# Nanobody variants against a bacterial HMA domain-containing protein

Target, a bacterial HMA domain-containing protein: MMVKKTFVISDMHCANCVMRLEGLEDDLPGIRYIQGSYHRQTLEVEFDETQLSEEQLRAAIARLGYTAQT

Starting nanobody (numbered sequentially along the chain): QVQLVESGGGLVQAGGSLRLSCAASGSDLSDYLAGWYRQAPGKERELVAAILSSGRTRYADSVKGRFTISRDNAKNTVYLQMNSLKPEDTAVYYCNFNDPRVPASLLPEYQYWGKGTPVTVSS

All structures and effects on binding are computed by a model rather than measured.

## Ala50 to Leu

Applied to the starting binder, Ala50 to Leu in CDR2 is predicted to benefit binding. Alanine touches only target Met19, whereas leucine also reaches Ala15 and Asn16, probably covering this helix more fully. The variant becomes the running best.

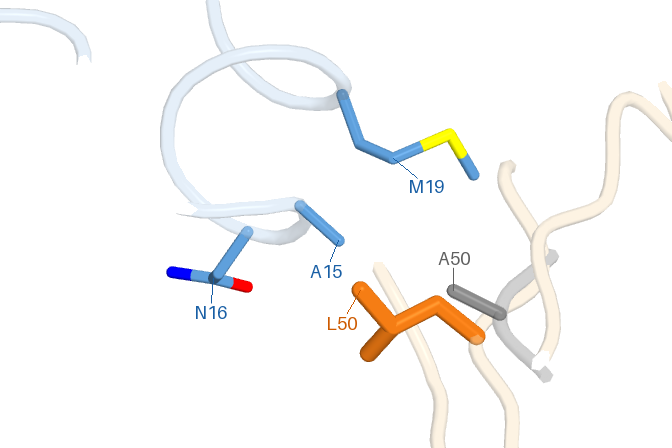
Ala50 to Leu beside target Ala15, Asn16 and Met19, with the old side chain gray, the new one orange and target residues blue. Only one of the repeated predictions is pictured each time, with dashes for its possible hydrogen bonds; only those that persist from model to model count as bonds in the text.

## Ala104 to Arg

The predicted interaction between the target and the Ala104 to Arg variant benefits. This CDR3 position keeps its backbone hydrogen bond to target Leu64. Arginine adds a salt bridge to Asp11, hydrogen bonds to the Asp11 and Gly65 backbones, and packing that extends to Tyr66. A long cationic side chain seems to suit these loops, and the change is retained.

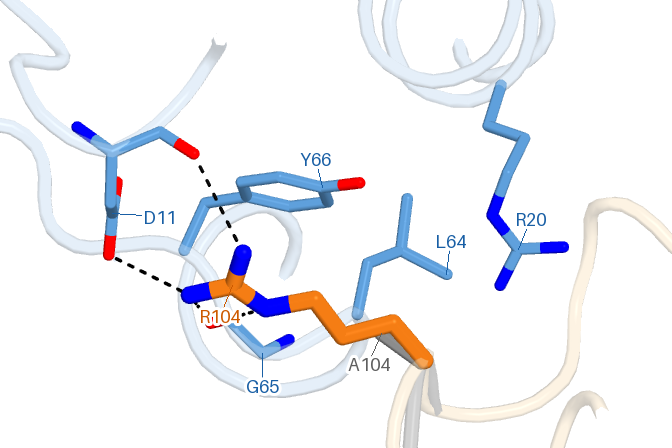
Ala104 to Arg with target Asp11, Leu64, Gly65 and Tyr66.

## Leu50 to Thr and Leu107 to Asp

It seems that Leu50 to Thr with Leu107 to Asp, when placed in the running best, is highly unfavorable to predicted binding. No reliable complex emerges. Threonine shortens the side chain covering target Met19, while aspartate puts a charge where CDR3 grazes Asn16 and Arg20. Either could be responsible, and neither is kept.

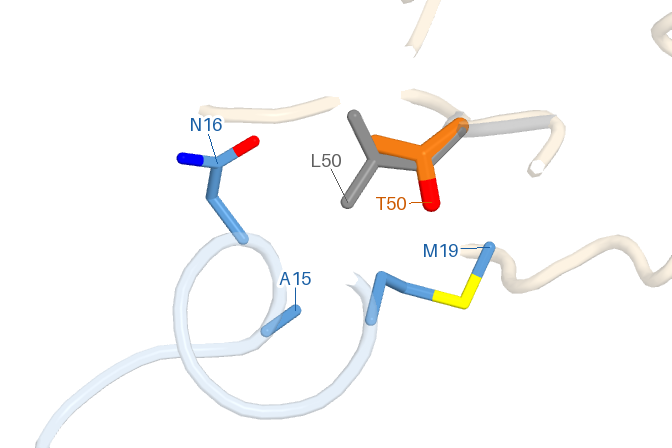
Leu50 to Thr, overlaid on the earlier pose, with target Ala15, Asn16 and Met19.

## Leu33 to Glu and Leu50 to Phe

If Leu33 to Glu and Leu50 to Phe are made, the binder is expected to bind far worse. Both leucines, in CDR1 and CDR2, rest against target Met19, and the variant cannot be placed with confidence. A charge beside methionine or a crowding ring might explain this. Both leucines stay.

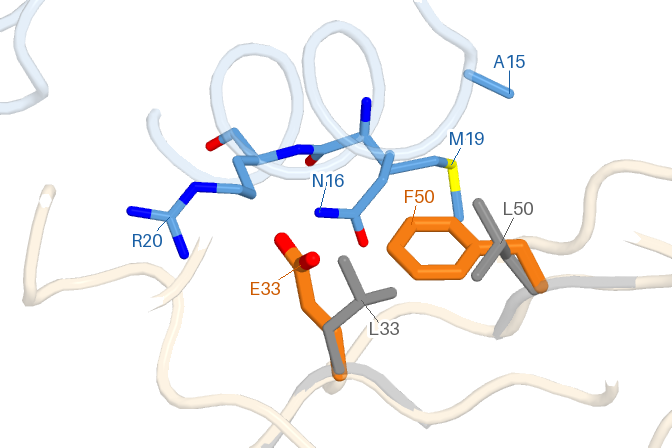
Leu33 to Glu and Leu50 to Phe, overlaid on the earlier pose, with target Ala15, Asn16, Met19 and Arg20.

## Arg56 to Lys and Pro103 to Tyr

Arg56 to Lys with Pro103 to Tyr appears to impair predicted binding severely, leaving the binding geometry uncertain. In CDR2, Arg56 forms salt bridges with target Glu22 and Glu25 and a hydrogen bond to the Ile34 backbone, a network lysine may not reproduce. Pro103 makes little contact but could shape CDR3. The pair is discarded.

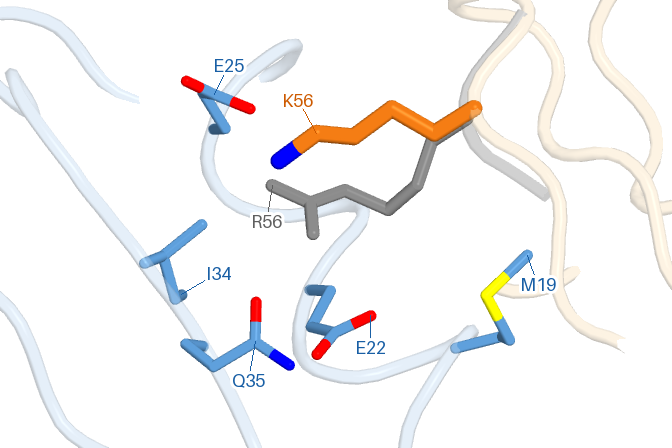
Arg56 to Lys, overlaid on the earlier pose, with target Met19, Glu22, Glu25 and Ile34.

## Asp99 to Pro

The expected effect of Asp99 to Pro on affinity is detrimental. This CDR3 position keeps its backbone hydrogen bond to target Arg20. Binder Pro100 loses its packing there, but Ser53 and Arg101 gain polar contacts with target Asp26 and Asp27. The contacts do not clearly explain the decline, and Asp99 stays.

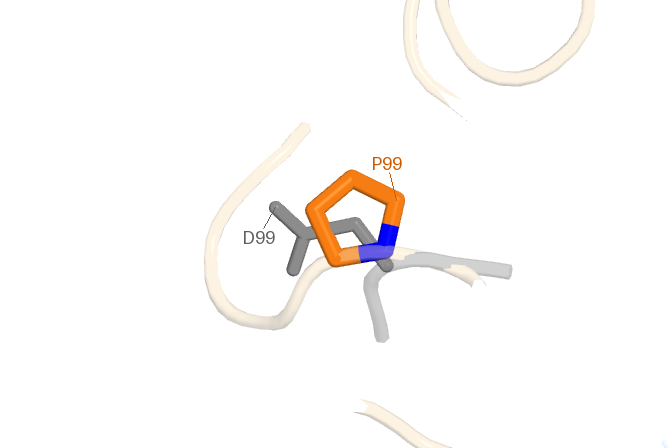
Asp99 to Pro, with no target residue close enough to be drawn.

## Ile51 to Leu and Arg101 to Ile

Applied to this binder, Ile51 to Leu with Arg101 to Ile is predicted to be detrimental. CDR2 position 51 only brushes target Met19 with either side chain. In CDR3, Arg101 lies against target Asp27, which isoleucine hardly reaches. A nonpolar group may suit this acidic site poorly, though the changes are not separated. Neither is retained.

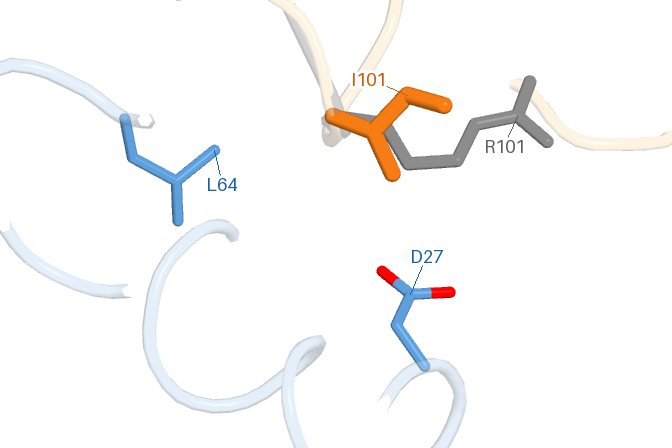
Arg101 to Ile with target Asp27 and Leu64.

## Arg58 to Asn and Arg101 to Phe

The modelled interaction between the target and the variant combining Arg58 to Asn with Arg101 to Phe suffers. In CDR2, Asn58 still touches target Met19 but lacks arginine's salt bridge to Glu22 and hydrogen bond to the Gly36 backbone. Phe101 maintains contact with target Asp27, without a complementary charge. Either change may contribute, and both are dropped.

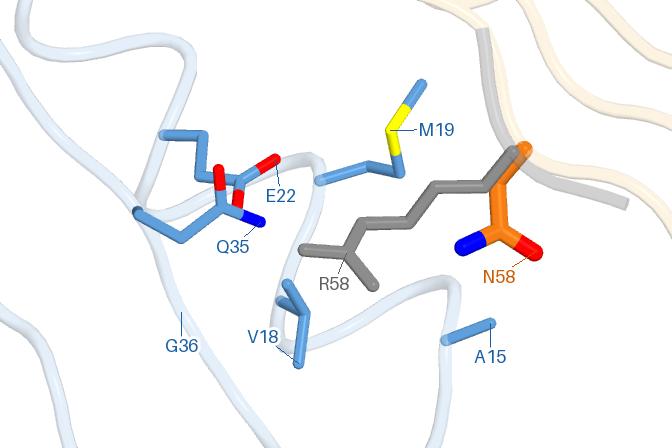
Arg58 to Asn with target Met19, Glu22 and Gly36.

## Leu50 to Val and Pro103 to Arg

It seems that Leu50 to Val with Pro103 to Arg is strongly unfavorable to modelled binding. No dependable pose is found. Valine has less reach toward target Ala15, Asn16 and Met19, while the new arginine could bring like charge near target Arg20 and Arg63. The cause is unresolved, and the running best stands.

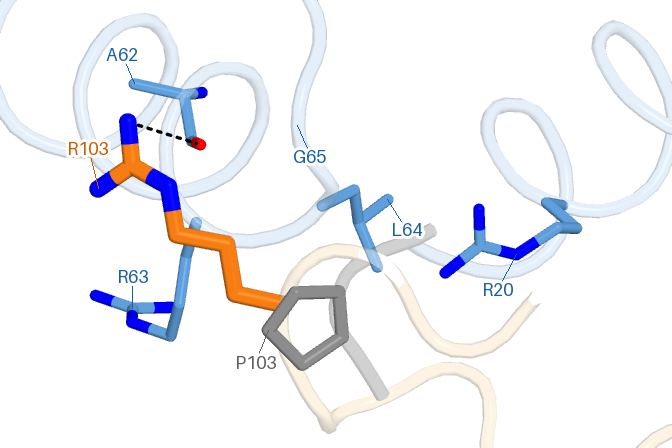
Pro103 to Arg with target Arg20, Arg63 and Leu64.

## Ser54 to Arg and Arg58 to Trp

If Ser54 to Arg and Arg58 to Trp are made in CDR2, the binder is predicted to bind better. Where serine scarcely meets target Asp26, Arg54 packs against it and forms a salt bridge. Trp58 gives up the bonds to target Glu22 and Gly36 but covers Ala15 as well as Met19, so those bonds seem replaceable. Credit cannot be divided, and the pair enters the running best.

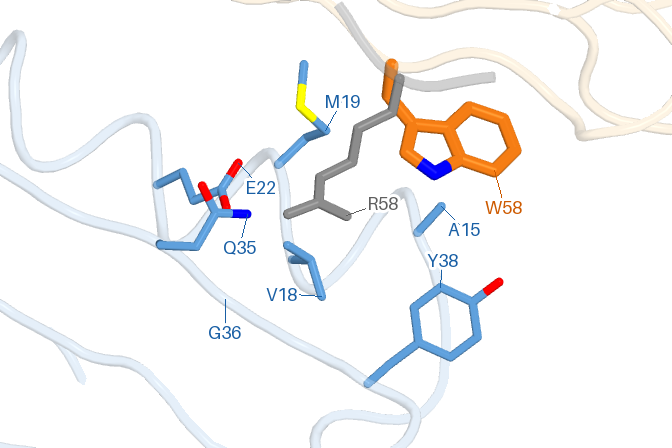
Arg58 to Trp with target Ala15, Met19, Glu22 and Gly36.

## Arg104 to Lys

Arg104 to Lys appears to have little effect on computed binding. Lysine loses the hydrogen bonds to the target Asp11 and Gly65 backbones, but preserves the Asp11 salt bridge, the Leu64 backbone bond and packing on Gly65 and Tyr66. Charge and reach probably matter most here. Arg104 stays.

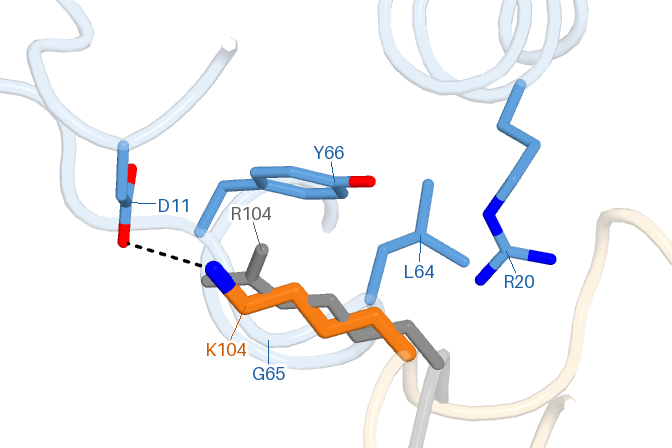
Arg104 to Lys with target Asp11, Leu64, Gly65 and Tyr66.

## Leu33 to Ala and Arg101 to Phe

The expected effect on affinity of Leu33 to Ala with Arg101 to Phe is strongly detrimental. Ala33 loses leucine's contact with target Met19 and finds no stable replacement, plausibly leaving a gap. Phe101 lies against target Asp27 and gains a backbone hydrogen bond with Arg63. Neither change is carried forward.

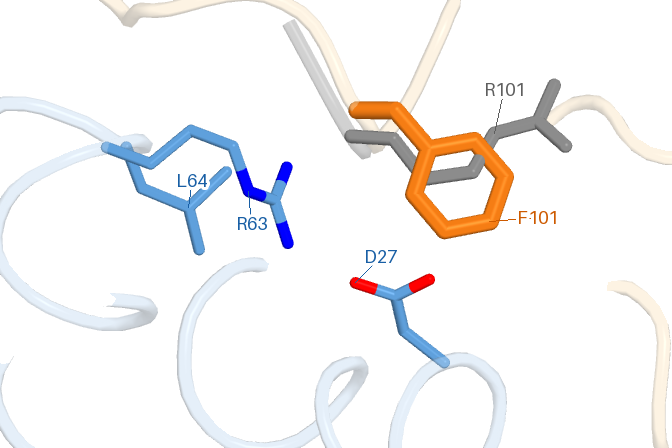
Arg101 to Phe with target Asp27, Arg63 and Leu64.

## Arg101 to Phe

Applied alone, Arg101 to Phe is predicted to be detrimental to binding. The ring touches target Asp26 as well as Asp27, and a backbone hydrogen bond with Arg63 forms, but a hydrophobic group may be a poor neighbor for two carboxylates. Arg101 stays. The decline is smaller than in the preceding variant, which implicates Leu33 to Ala in that larger loss.

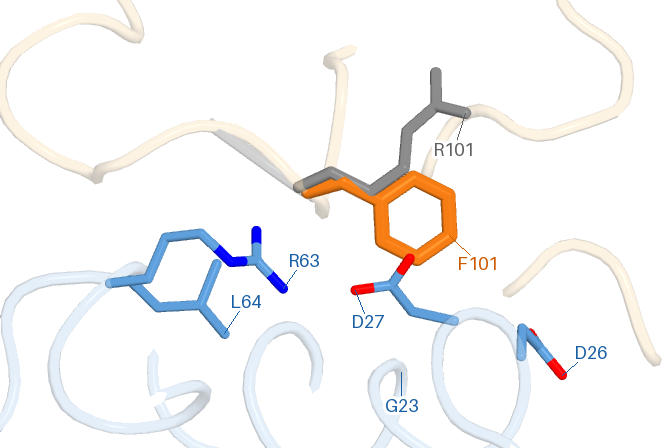
Arg101 to Phe with target Asp26, Asp27 and Arg63.

## Ser53 to Arg and Asn98 to Gln

The predicted interaction with the target benefits from Ser53 to Arg with Asn98 to Gln. In CDR2, Arg53 turns a marginal contact with target Asp26 into packing and a hydrogen bond to its backbone, and forms a salt bridge with Asp27. In CDR3, the longer Gln98 hydrogen-bonds to target Asn16 and Arg20, which asparagine only skims. Binder Arg54 loses its salt bridge to target Asp26. Either change could supply the gain, and both join the running best.

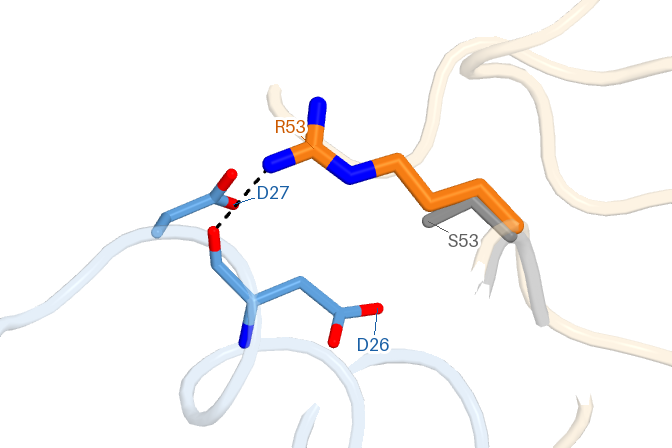
Ser53 to Arg with target Asp26 and Asp27.

## Leu52 to Phe and Leu107 to Gln

It seems that Leu52 to Phe with Leu107 to Gln is very unfavorable to predicted binding, and no credible complex results. In CDR2, Leu52 fits against target Met19 and Gly23, where a ring may be too bulky. Gln107 would make the side chain lying along target Arg20 polar. The effects cannot be separated, and both leucines remain.

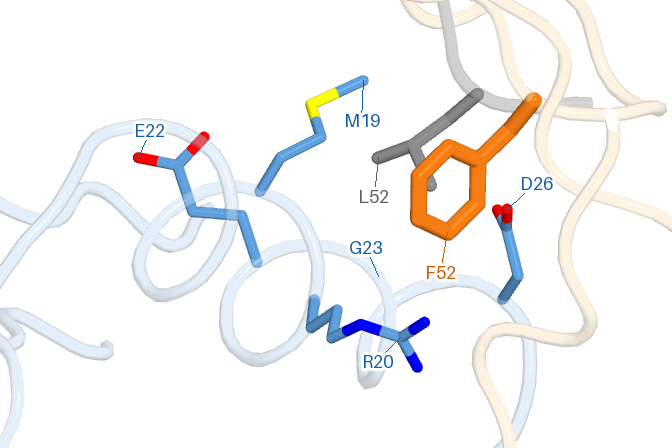
Leu52 to Phe with target Met19 and Gly23.

## Arg54 to Glu

If Arg54 to Glu is made, the binder is expected to bind about equally well. Both side chains rest against target Asp26, and Arg54 already lacks its salt bridge. Charge here therefore seems unimportant once binder Arg53 is present. Arg54 is kept.

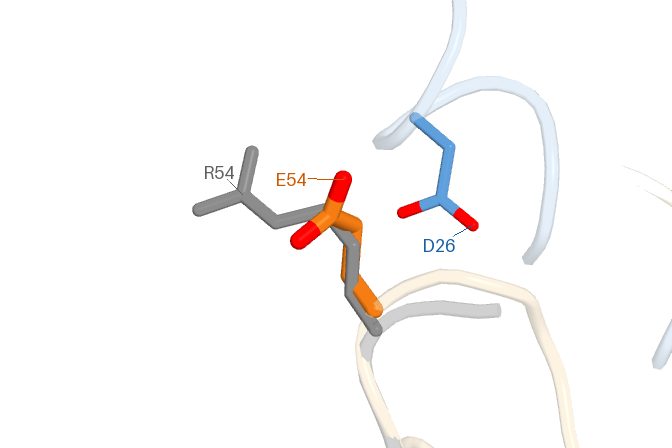
Arg54 to Glu with target Asp26.

## Leu33 to Tyr

Leu33 to Tyr appears to impair modelled binding greatly. Tyrosine contacts target Arg20 instead of Met19, while binder Leu52 and Arg53 lose their contacts with target Gly23 and Asp26, respectively. The larger ring probably disturbs the fit of CDR2. Leu33 stays.

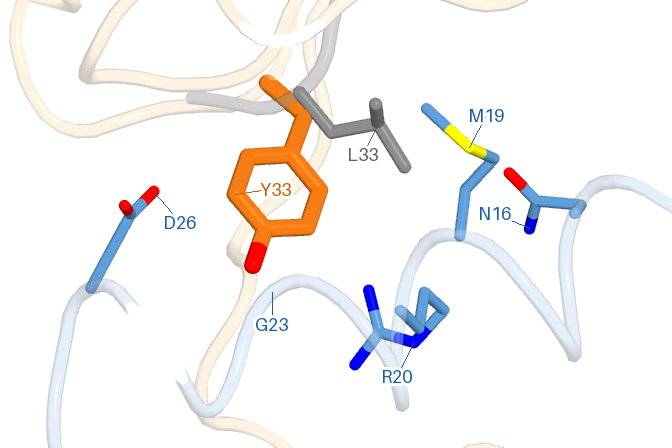
Leu33 to Tyr with target Met19, Arg20, Gly23 and Asp26.

## Arg101 to Gln

Essentially no effect on affinity is expected from Arg101 to Gln. Glutamine makes only faint contact with target Asp27 and Leu64, so arginine's packing on Asp27 seems dispensable. Given the losses with phenylalanine and in the isoleucine pair, polarity may matter more here than charge. The running best is unchanged.

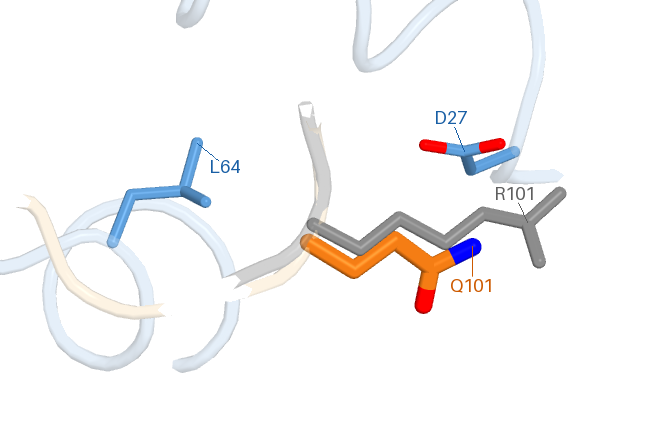
Arg101 to Gln with target Asp27 and Leu64.

## Final design and target preferences

The best design overall carries Leu50, Arg53, Arg54, Trp58, Gln98 and Arg104. It is predicted to bind far better than the starting nanobody, with a confidently modelled interface.

Final sequence: QVQLVESGGGLVQAGGSLRLSCAASGSDLSDYLAGWYRQAPGKERELVALILRRGRTWYADSVKGRFTISRDNAKNTVYLQMNSLKPEDTAVYYCNFQDPRVPRSLLPEYQYWGKGTPVTVSS

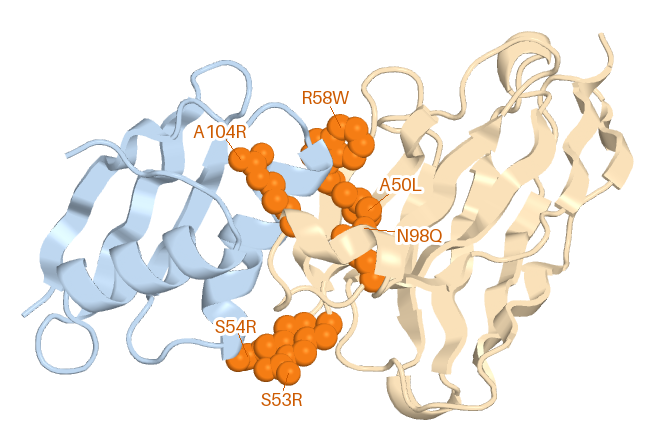
The final complex, with the target pale blue, the binder pale orange and side chains that differ from the start as orange spheres.

The predictions favor a close hydrophobic fit around target Met19, supplied by binder Leu33, Leu50, Leu52 and Trp58. Around it, they favor long cationic side chains facing the target's acids: Arg56 at Glu22 and Glu25, Arg53 at Asp26 and Asp27, and arginine or lysine at position 104 by Asp11. Binder Gln98 hydrogen-bonds to target Asn16 and Arg20, and Arg20 is further held by Leu107 and the backbones of Asp99 and Val102. Support for Arg53, Arg56, Trp58 and Gln98 comes only from paired changes.

Binder position 54 tolerates either charge alongside Arg53, and position 101 accepts arginine or glutamine. The predictions disfavor proline at 99, phenylalanine at 101, and a much larger or smaller residue at 33. Replacing Leu50, Leu52, Pro103 or Leu107 also warrants caution, although each was replaced only together with another change.